# An antibody Fv against a Bacillota (Fe-S)-binding protein

A lysine just short of the C terminus is the most distinctive residue of this site on an (Fe-S)-binding protein from Bacillota. It lies in a loop, next to an aspartate and the terminal alanine. Helices and strands carrying both acidic and hydrophobic side chains make up much of the remaining surface.

Target sequence: MEKAELYEMFQKGLASVAGECCLASKADLAAVLVEIFRKKDTQEVAIVESPLLKDTGVVSALKAAGIKTDTDYIRKNAPDDKGGVTEADYGIANLGSLVQMKDNVDDRIVETVADVYVGIVKLSKIVDTFDTMIDIMAETKPFPKFAGIITGPSRTADIECVGTVGVHGPRQYSVVVVKDA

Starting Fv: VH: DVQLQESGPSLVKPSQTLSLTCSVTGDSDSSNALSWIRKFPGNRLEYMGYVYDEEITIYNPSLKSRISITRDTSKNQYYLDLNSVTTEDTATYYCANHDLEYWGQGTLVTVSA VL: DIVLTQSPATLSVTPGNSVSLSCRASQSVRVLLHWYQQKSHESPRLLIKAASIRESGIPSRFSGSGSGTDFTLSINSVETEDFGMYFCQQSYNLIFTFGGGTKLEIK

Predicted structure:
């Protein structure tokens, strides 16, 4: 399936679970994040930095916009920060879902507690169906300590590895798909 | 710094394939993406398509199966092929990199019998 | 397709005066709206990216504003080198679209 079709399917899937979706390049990613958080009057954001988020200067851009940005002590800071950013490992187009496959719990904490959550996923990491995602998981070695699927603020599901603490997800859920990563 | 230069024929006959080359000099990791844009007589700009590495290719639906954008990484060149051209394909063709920050000089291609 | 409507089509101005160019999108493009200048026999030149971020080397007399559907390019104290075509472009969708352009010309 061509990537344009996957993106359109992902956008529709995400909308069906009350999420928002837009495209950005690496060059635009920081500006899109600043716009989202400013529009929601978010003054403090917790970010789990990935190589992509470091390379795009998101932390510096948010700080320059007057938004307090925390990259350390996520367990303590994320509940108070109101905003949150993580990069997902995959997206599932027909579900509008993000997939985390990590050894660290920080991503899941941010995704669970933030009021305004923005998930980042590379266009190259969007797959068509849940079955395709299961095949990828089955071939992953070593399997990460945590795997979870995020489908939206009120419909988040944990399919195999339960690390959910039984809290509601964010009130605002957006995904930015990075088209040149 | 990145520099882009289009090359190819300036005249193509109807029903033939328009083939252009974009040569990229200078380098950065952000230059893995290349777009083709054309400007028609009357100053209308049309985004034709985009390639990122060999994995992602995105084409304007208006060009459907007529368009192909490919890359030769060994020569740092990108190619535009537009099949079955008509006089309505007469335009100045540009290549541009990463989010259209750097543009080539443009090359006028006339489609005429 | 996201249609970008630029107005006015032509804007005549005496050098030294200030102008504003409008771009309206048929749906929200958030801040993913960019402005280009194109002079005769030249390639388009990126002026403003992401609605309000001036590109390196662009004079401070150029500024951009807006989000969603309504965007403005402002040129304070127009200089003779500023005359030419101005285009807006959205990158919100996979397929970019451009506005029809505004011609800035000497009055």
């Amino acid at each position: 399936m061509e990537k344009a079709e996957l993106y359109e399917m992902f956008q529709k899937g995400l909308a069906s679970v009350a999420g928002e979706c837009c495209l950005a390049s690496k060059a635009d990613l920081a500006a899109v994040l600043v716009e989202i958080f400013r529009k929601k009057d978010t003054q403090e954001v917790a970010i789990v930095e990935s190589p992509l988020l470091k390379d795009t200067g998101v932390v510096s851009a948010l700080k320059a916009a007057g938004i307090k940005t925390d990259t350390d002590y996520i367990r303590k800071n994320a509940p108070d920060d109101k905003g949150g950013v993580t990069e997902a490992d995959y997206g599932i187009a027909n579900l509008g879902s993000l997939v985390q496959m990590k050894d660290n719990v920080d991503d899941r904490i941010v995704e669970t507690v933030a009021d305004v959550y923005v998930g980042i996923v590379k266009l190259s990491k969007i797959v068509d169906t849940f079955d395709t995602m299961i095949d990828i998981m089955a071939e992953t070695k070593p399997f990460p300590k945590f795997a979870g699927i995020i489908t939206g603020p009120s419909r988040t599901a944990d399919i195999e590895c339960v690390g959910t603490v039984g809290v509601h997800g964010p009130r605002q859920y957006s995904v930015v798909v990075v088209k040149d990563a | 710094d990145v520099q882009l230069q289009e090359s190819g024929p300036s005249l193509v006959k109807p029903s033939q394939t328009l083939s252009l080359t974009c040569s990229v000099t200078g380098d950065s990791d952000s230059s893995n993406a290349l777009s083709w844009i054309r400007k028609f007589p009357g100053n209308r700009l049309e985004y034709m398509g985009y390639v990122y590495d060999e994995e992602i290719t995105i084409y304007n639906p208006s060009l459907k199966s007529r368009i192909s954008i490919t890359r030769d990484t060994s020569k740092n060149q990108y190619y535009l092929d537009l099949n079955s051209v008509t006089t309505e394909d007469t335009a100045t063709y540009y290549c541009a990199n990463h989010d259209l920050e750097y543009w080539g000089q443009g090359t006028l291609v006339t489609v005429s019998a | 397709d996201i249609v970008l409507t630029q107005s006015p089509a032509t804007l005549s101005v005496t050098p030294g005066n200030s102008v504003s160019l409008s771009c309206r999108a048929s749906q929200s493009v958030r801040v993913l709206l960019h402005w280009y200048q194109q002079k005769s026999h030249e390639s388009p030149r990126l002026l403003i990216k992401a609605a309000s971020i001036r590109e390196s080397g662009i004079p401070s007399r150029f500024s951009g504003s807006g989000s969603g559907t309504d965007f403005t390019l402002s040129i304070n104290s127009v200089e003779t080198e500023d005359f030419g075509m101005y285009f807006c472009q959205q990158s919100y969708n996979l397929i970019f679209t451009f506005g029809g352009g505004t011609k800035l010309e000497i009055k």

All structures and outcomes here are computed, and no affinity has been measured. Heavy- and light-chain residues carry the prefixes H: and L:, while target residues have none. Numbering is sequential along each chain and follows no antibody scheme.

In the starting model, CDR-H2 lies against the target's tail and the loop at L123 and S124, while CDR-H3 reaches S25 and D180. CDR-L1 meets the helix bearing D28, V32 and E35, and CDR-L3 extends from A4, Y7 and L23 to K179. Each mutant is made from the running best and compared with it, beginning with this design.

## The CDR-L3 and CDR-H2 contacts

After L:L94->I, the binder is predicted to bind more loosely. The CDR-L3 leucine rests on a hydrophobic patch formed by A4, Y7 and L23. Isoleucine reaches the same residues, but elsewhere H:I56 loses touch with L123. Branching closer to the backbone may seat the Fv a little differently, even with hydrophobicity preserved. Leucine is retained.

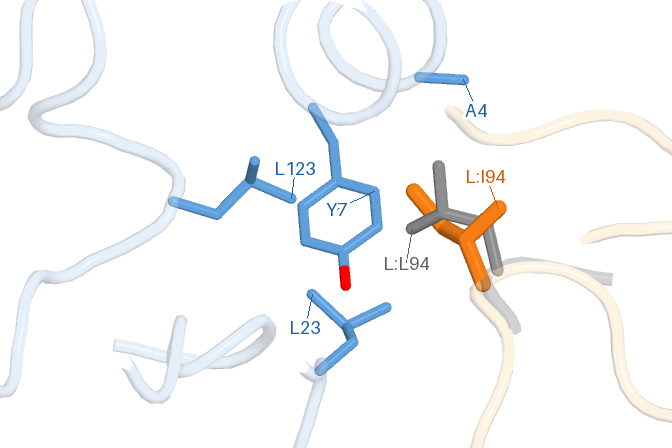
L:L94->I is shown with A4, Y7, L23 and L123, with the old side chain in gray, the new one in orange and target residues in blue. The close-ups each come from a single predicted structure, whose polar contacts are dashed; the text follows the consensus of the predictions, so the two can differ.

The model suggests that H:Y52->D leaves affinity for the target far lower than before. The CDR-H2 tyrosine lies against D180 and A181, whereas the mutant cannot be placed reliably. Aspartate removes a broad ring and would bring negative charge to an already acidic chain end, and either change could be costly. Tyrosine stays.

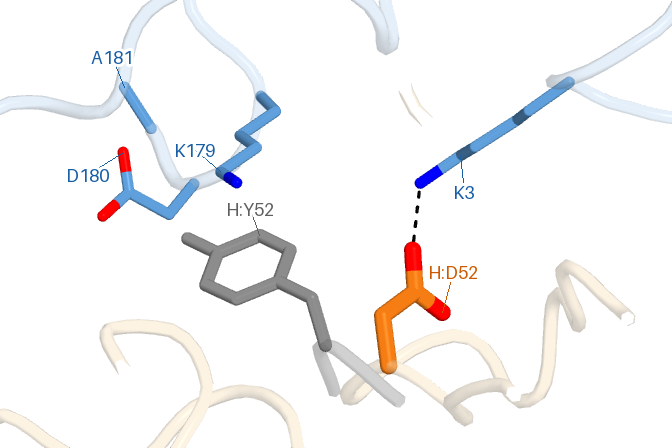
H:Y52->D is shown with target residues K3, K179, D180 and A181.

With L:N93->M present, the binder's hold on the target is expected to loosen sharply. This CDR-L3 asparagine only grazes L23, yet the methionine mutant yields no trustworthy complex. So light a contact does not explain the loss, although the polar amide may matter to the loop. The mutation is dropped.

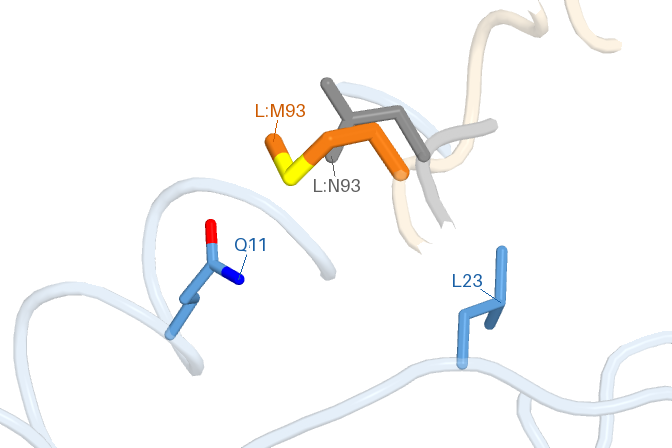
L:N93->M is shown with target residues Q11 and L23.

Predicted engagement of the target by the H:I56->G variant wanes greatly. Isoleucine at this CDR-H2 position nestles against K3, L123 and S124, and with glycine the binding arrangement becomes uncertain. Removing the side chain probably gives up nonpolar packing and makes the loop more flexible. The running best keeps isoleucine.

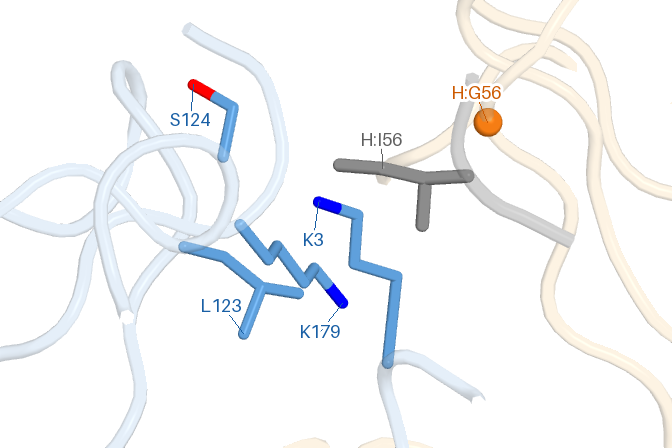
H:I56->G is shown with target residues K3, L123, S124 and K179.

## CDR-L1 against the acidic helix

Relative to the running best, L:L32->H is predicted to strongly disfavor complex formation. Leucine covers D28 and V32 on the target helix, while the histidine mutant has no dependable placement. A flat, polar ring is presumably a poor substitute for an aliphatic side chain against valine, so leucine remains.

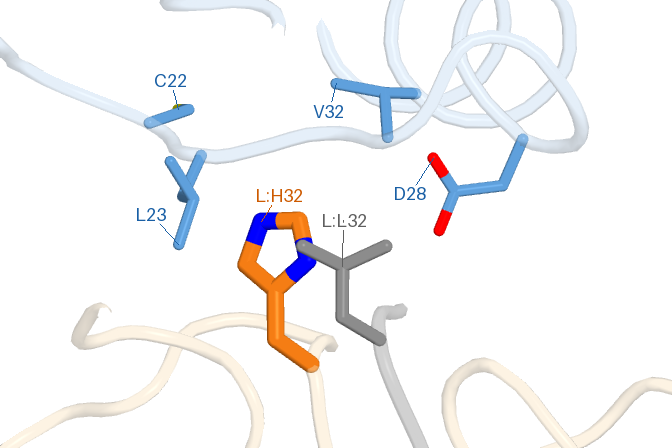
L:L32->H is shown with target residues C22, L23, D28 and V32.

After L:L32->M, the binder is expected to bind more loosely, though the predicted drop is smaller than with histidine. The model again fails to settle on a complex, so it is unclear what becomes of the contacts with D28 and V32. Methionine keeps the nonpolar character but is longer and unbranched, which suggests that shape matters too. It is not adopted.

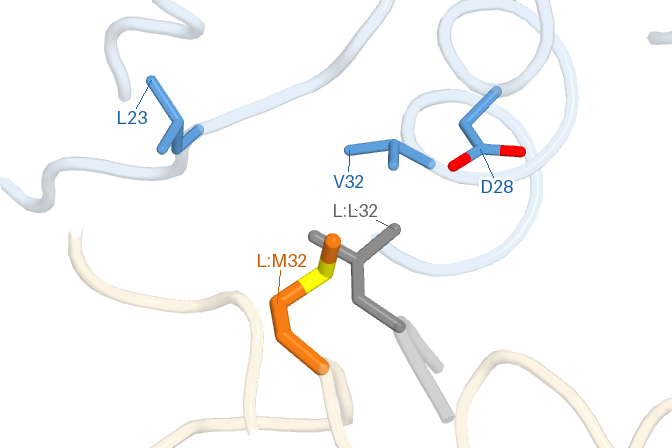
L:L32->M is shown with target residues L23, D28 and V32.

## The CDR-H2 rim and the surroundings of K179

The model suggests that H:E55->D leaves affinity about where it was. Glutamate sits at the edge of the interface, brushing K3 and S124, and the shorter aspartate brushes only K3. Trimming a peripheral side chain while keeping its charge apparently matters little. The running best continues with glutamate.

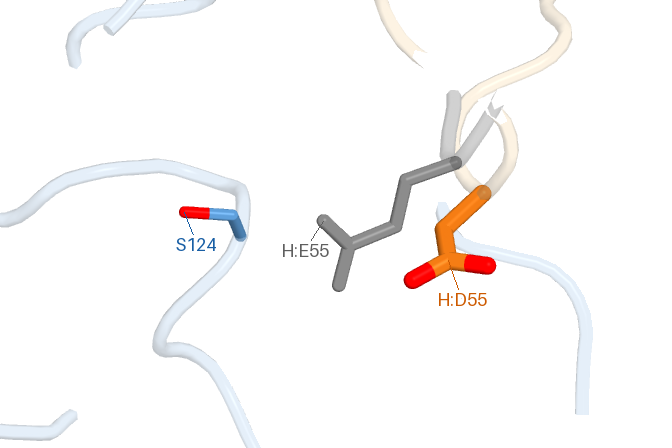
H:E55->D is shown with target residue S124.

With L:S91->Q in place, the binder's grip is expected to slacken considerably. The small CDR-L3 serine makes only glancing contact with L23 and D28, and the glutamine mutant cannot be positioned with confidence. There may be too little room here for a longer side chain. Serine is kept.

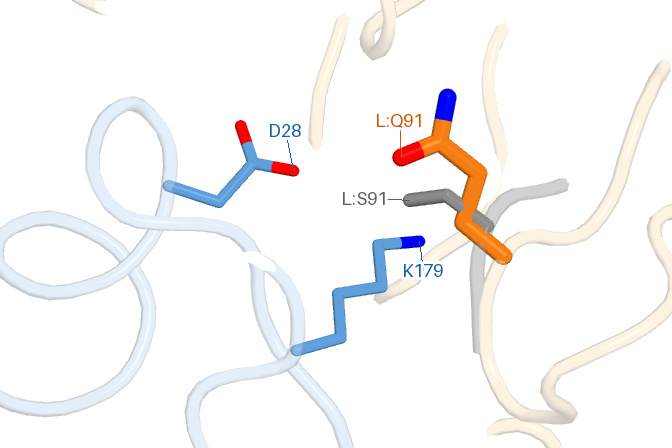
L:S91->Q is shown with target residues D28 and K179.

Computed engagement by the H:Y50->I variant falls steeply. This CDR-H2 tyrosine hydrogen-bonds to the backbone of K179, whereas the mutant gives no reliable binding geometry. Isoleucine has no group that could make that bond, and it also lacks the ring's reach, so an anchor on the tail is probably lost. The mutation is discarded.

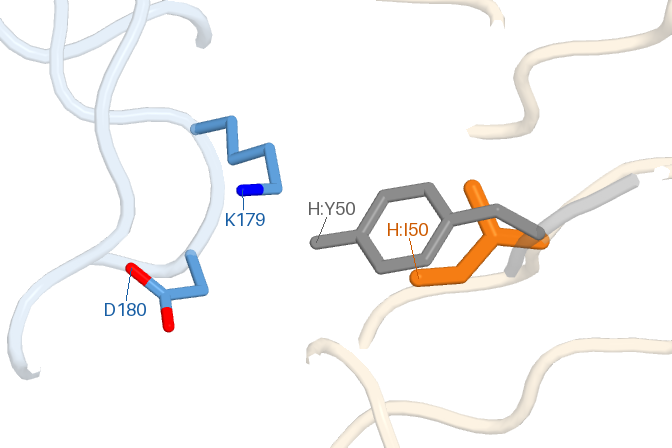
H:Y50->I is shown with target residues K179 and D180.

Compared with the running best, L:S91->D seems in the model to disfavor complex formation. Where serine lightly touches L23 and D28, aspartate sets a negative charge close to D28, and repulsion is a plausible cost. Together with the larger loss for neutral glutamine, this suggests a position suited to a small, uncharged residue. Serine again stays.

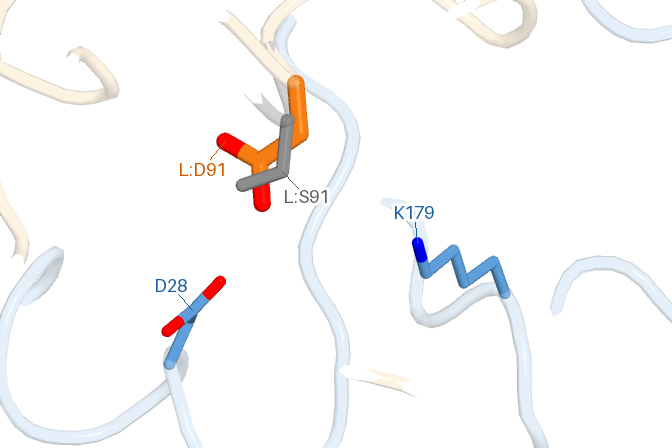
L:S91->D is shown with target residues D28 and K179.

After L:N93->Q, the binder is predicted to bind more tightly. Glutamine keeps the faint contact with L23 and also just reaches K179. Elsewhere, H:K64 gains salt bridges with E2 and E5, and H:H98 comes to rest against K179 while losing its hydrogen bond to D180. The benefit may therefore come from a small resettling of the whole interface. Since methionine is of similar length and fares badly, the amide appears important. This mutant becomes the running best.

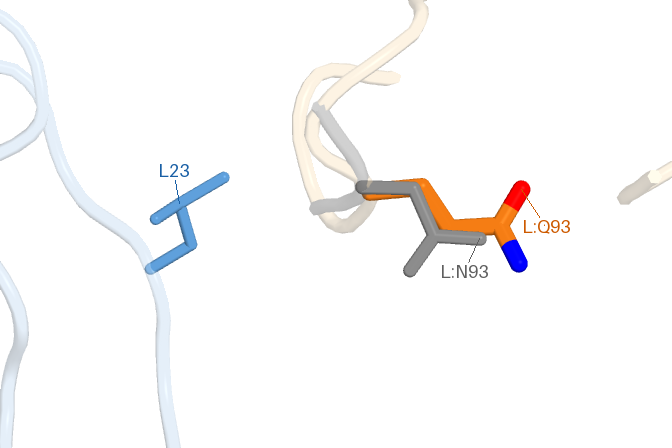
L:N93->Q is shown with target residue L23.

The model suggests that H:Y52->E, added to the L:Q93 design, leaves affinity much lower than before. The ring's packing against D180 and A181 gives way to a complex that cannot be modelled convincingly. The extra length of glutamate offers no rescue over aspartate, consistent with a need for the ring, an intolerance of negative charge, or both. Tyrosine is retained.

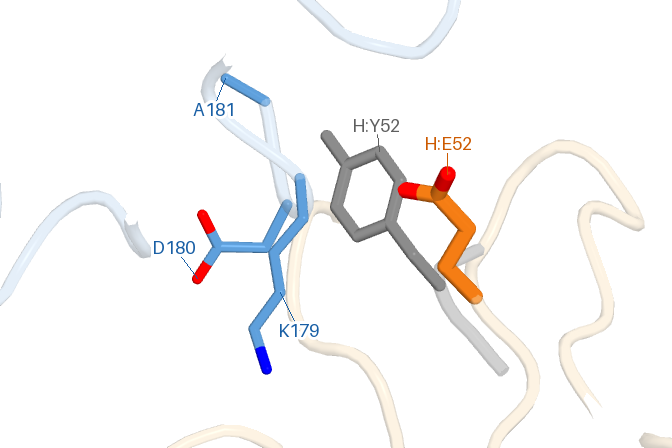
H:Y52->E is shown with target residues K179, D180 and A181.

## Light-chain contacts with the helix and tail

Provided L:V31->I is present, the binder's hold on the target is predicted to tighten. The CDR-L1 valine lies against E35, and isoleucine keeps that contact while extending to A31. The added carbon probably covers more of the helix face, enough to outweigh the loss of the H:K64 salt bridge with E5 and of L:R30 packing against E35. The mutation joins L:Q93 in the running best.

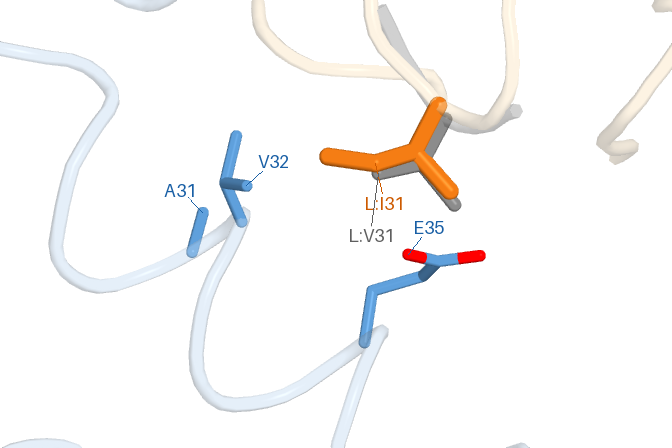
L:V31->I is shown with target residues A31, V32 and E35.

Modelled engagement by the L:F96->D variant intensifies. Phenylalanine in CDR-L3 simply leans on K179, whereas aspartate forms a salt bridge with it, and L:Q93 gains a backbone hydrogen bond to the same lysine. Unlike the acids tried at L:91 and H:52, this one has a positive partner, which plausibly more than repays the loss of the ring. It is carried forward with L:Q93 and L:I31.

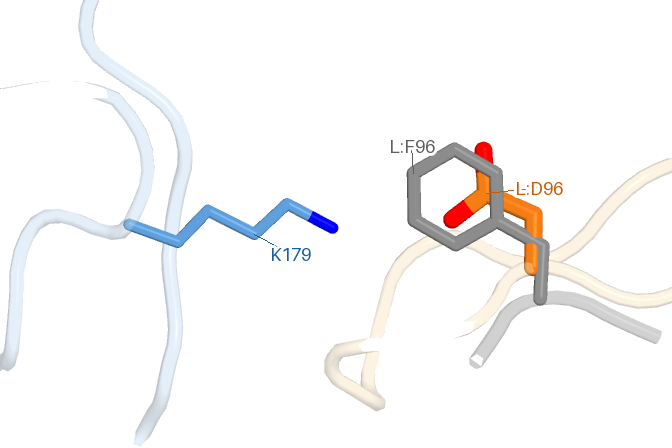
L:F96->D is shown with target residue K179.

Relative to the running best, L:L32->Y is computed to weigh heavily against complex formation. Tyrosine still meets V32 but gives up leucine's contact with D28. The backbone hydrogen bonds from L:S91 and L:Q93 to K179 also disappear, as does the bond from H:H98 to D180, which the running best has regained. The bulky ring may shift the Fv away from the tail. As with histidine and methionine, a departure from leucine's shape seems poorly tolerated, and the mutation is left out.

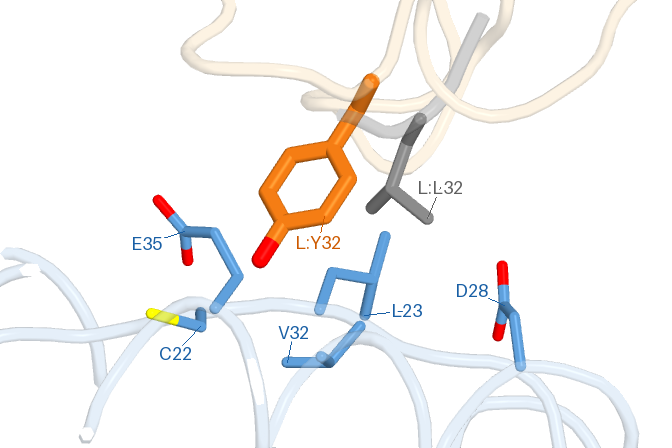
L:L32->Y is shown with target residues C22, L23, D28, V32 and E35.

## The assembled interface

The best design overall combines L:N93->Q, L:V31->I and L:F96->D with an unchanged heavy chain. It is predicted to bind far better than the starting Fv, and its interface is modelled with confidence.

Final Fv: VH: DVQLQESGPSLVKPSQTLSLTCSVTGDSDSSNALSWIRKFPGNRLEYMGYVYDEEITIYNPSLKSRISITRDTSKNQYYLDLNSVTTEDTATYYCANHDLEYWGQGTLVTVSA VL: DIVLTQSPATLSVTPGNSVSLSCRASQSVRILLHWYQQKSHESPRLLIKAASIRESGIPSRFSGSGSGTDFTLSINSVETEDFGMYFCQQSYQLIDTFGGGTKLEIK

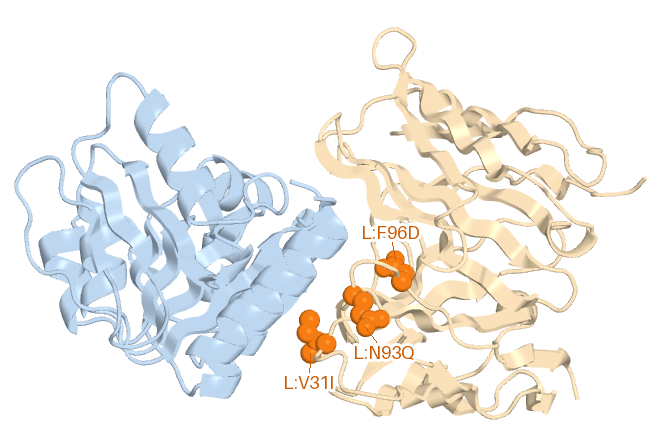
The whole final complex is shown with the target in pale blue, the binder in pale orange and the side chains that differ from the start as orange spheres.

## What the target wants from a binder

The predictions favor a polar network around K179: a salt bridge from aspartate at L:96, a hydrogen bond from tyrosine at H:50 to the lysine's backbone, and backbone hydrogen bonds from L:91 and L:93. Small serine suits L:91, and glutamine suits L:93. The rest of the tail is held by tyrosine at H:52, against D180 and A181, and by H:H98, which bonds to D180.

Around this network, the models prefer closely fitted aliphatic side chains. These are isoleucine at L:31 on A31, V32 and E35, leucine at L:32 on D28 and V32, leucine at L:94 on A4, Y7 and L23, and isoleucine at H:56 on L123 and S124. The rim position H:55 accepts either acid.

The predictions argue against acids at H:52 or L:91, which face D180 and D28, and against rings or methionine at L:32. They also disfavor glutamine at L:91, methionine at L:93, glycine at H:56, and isoleucine at H:50 or L:94.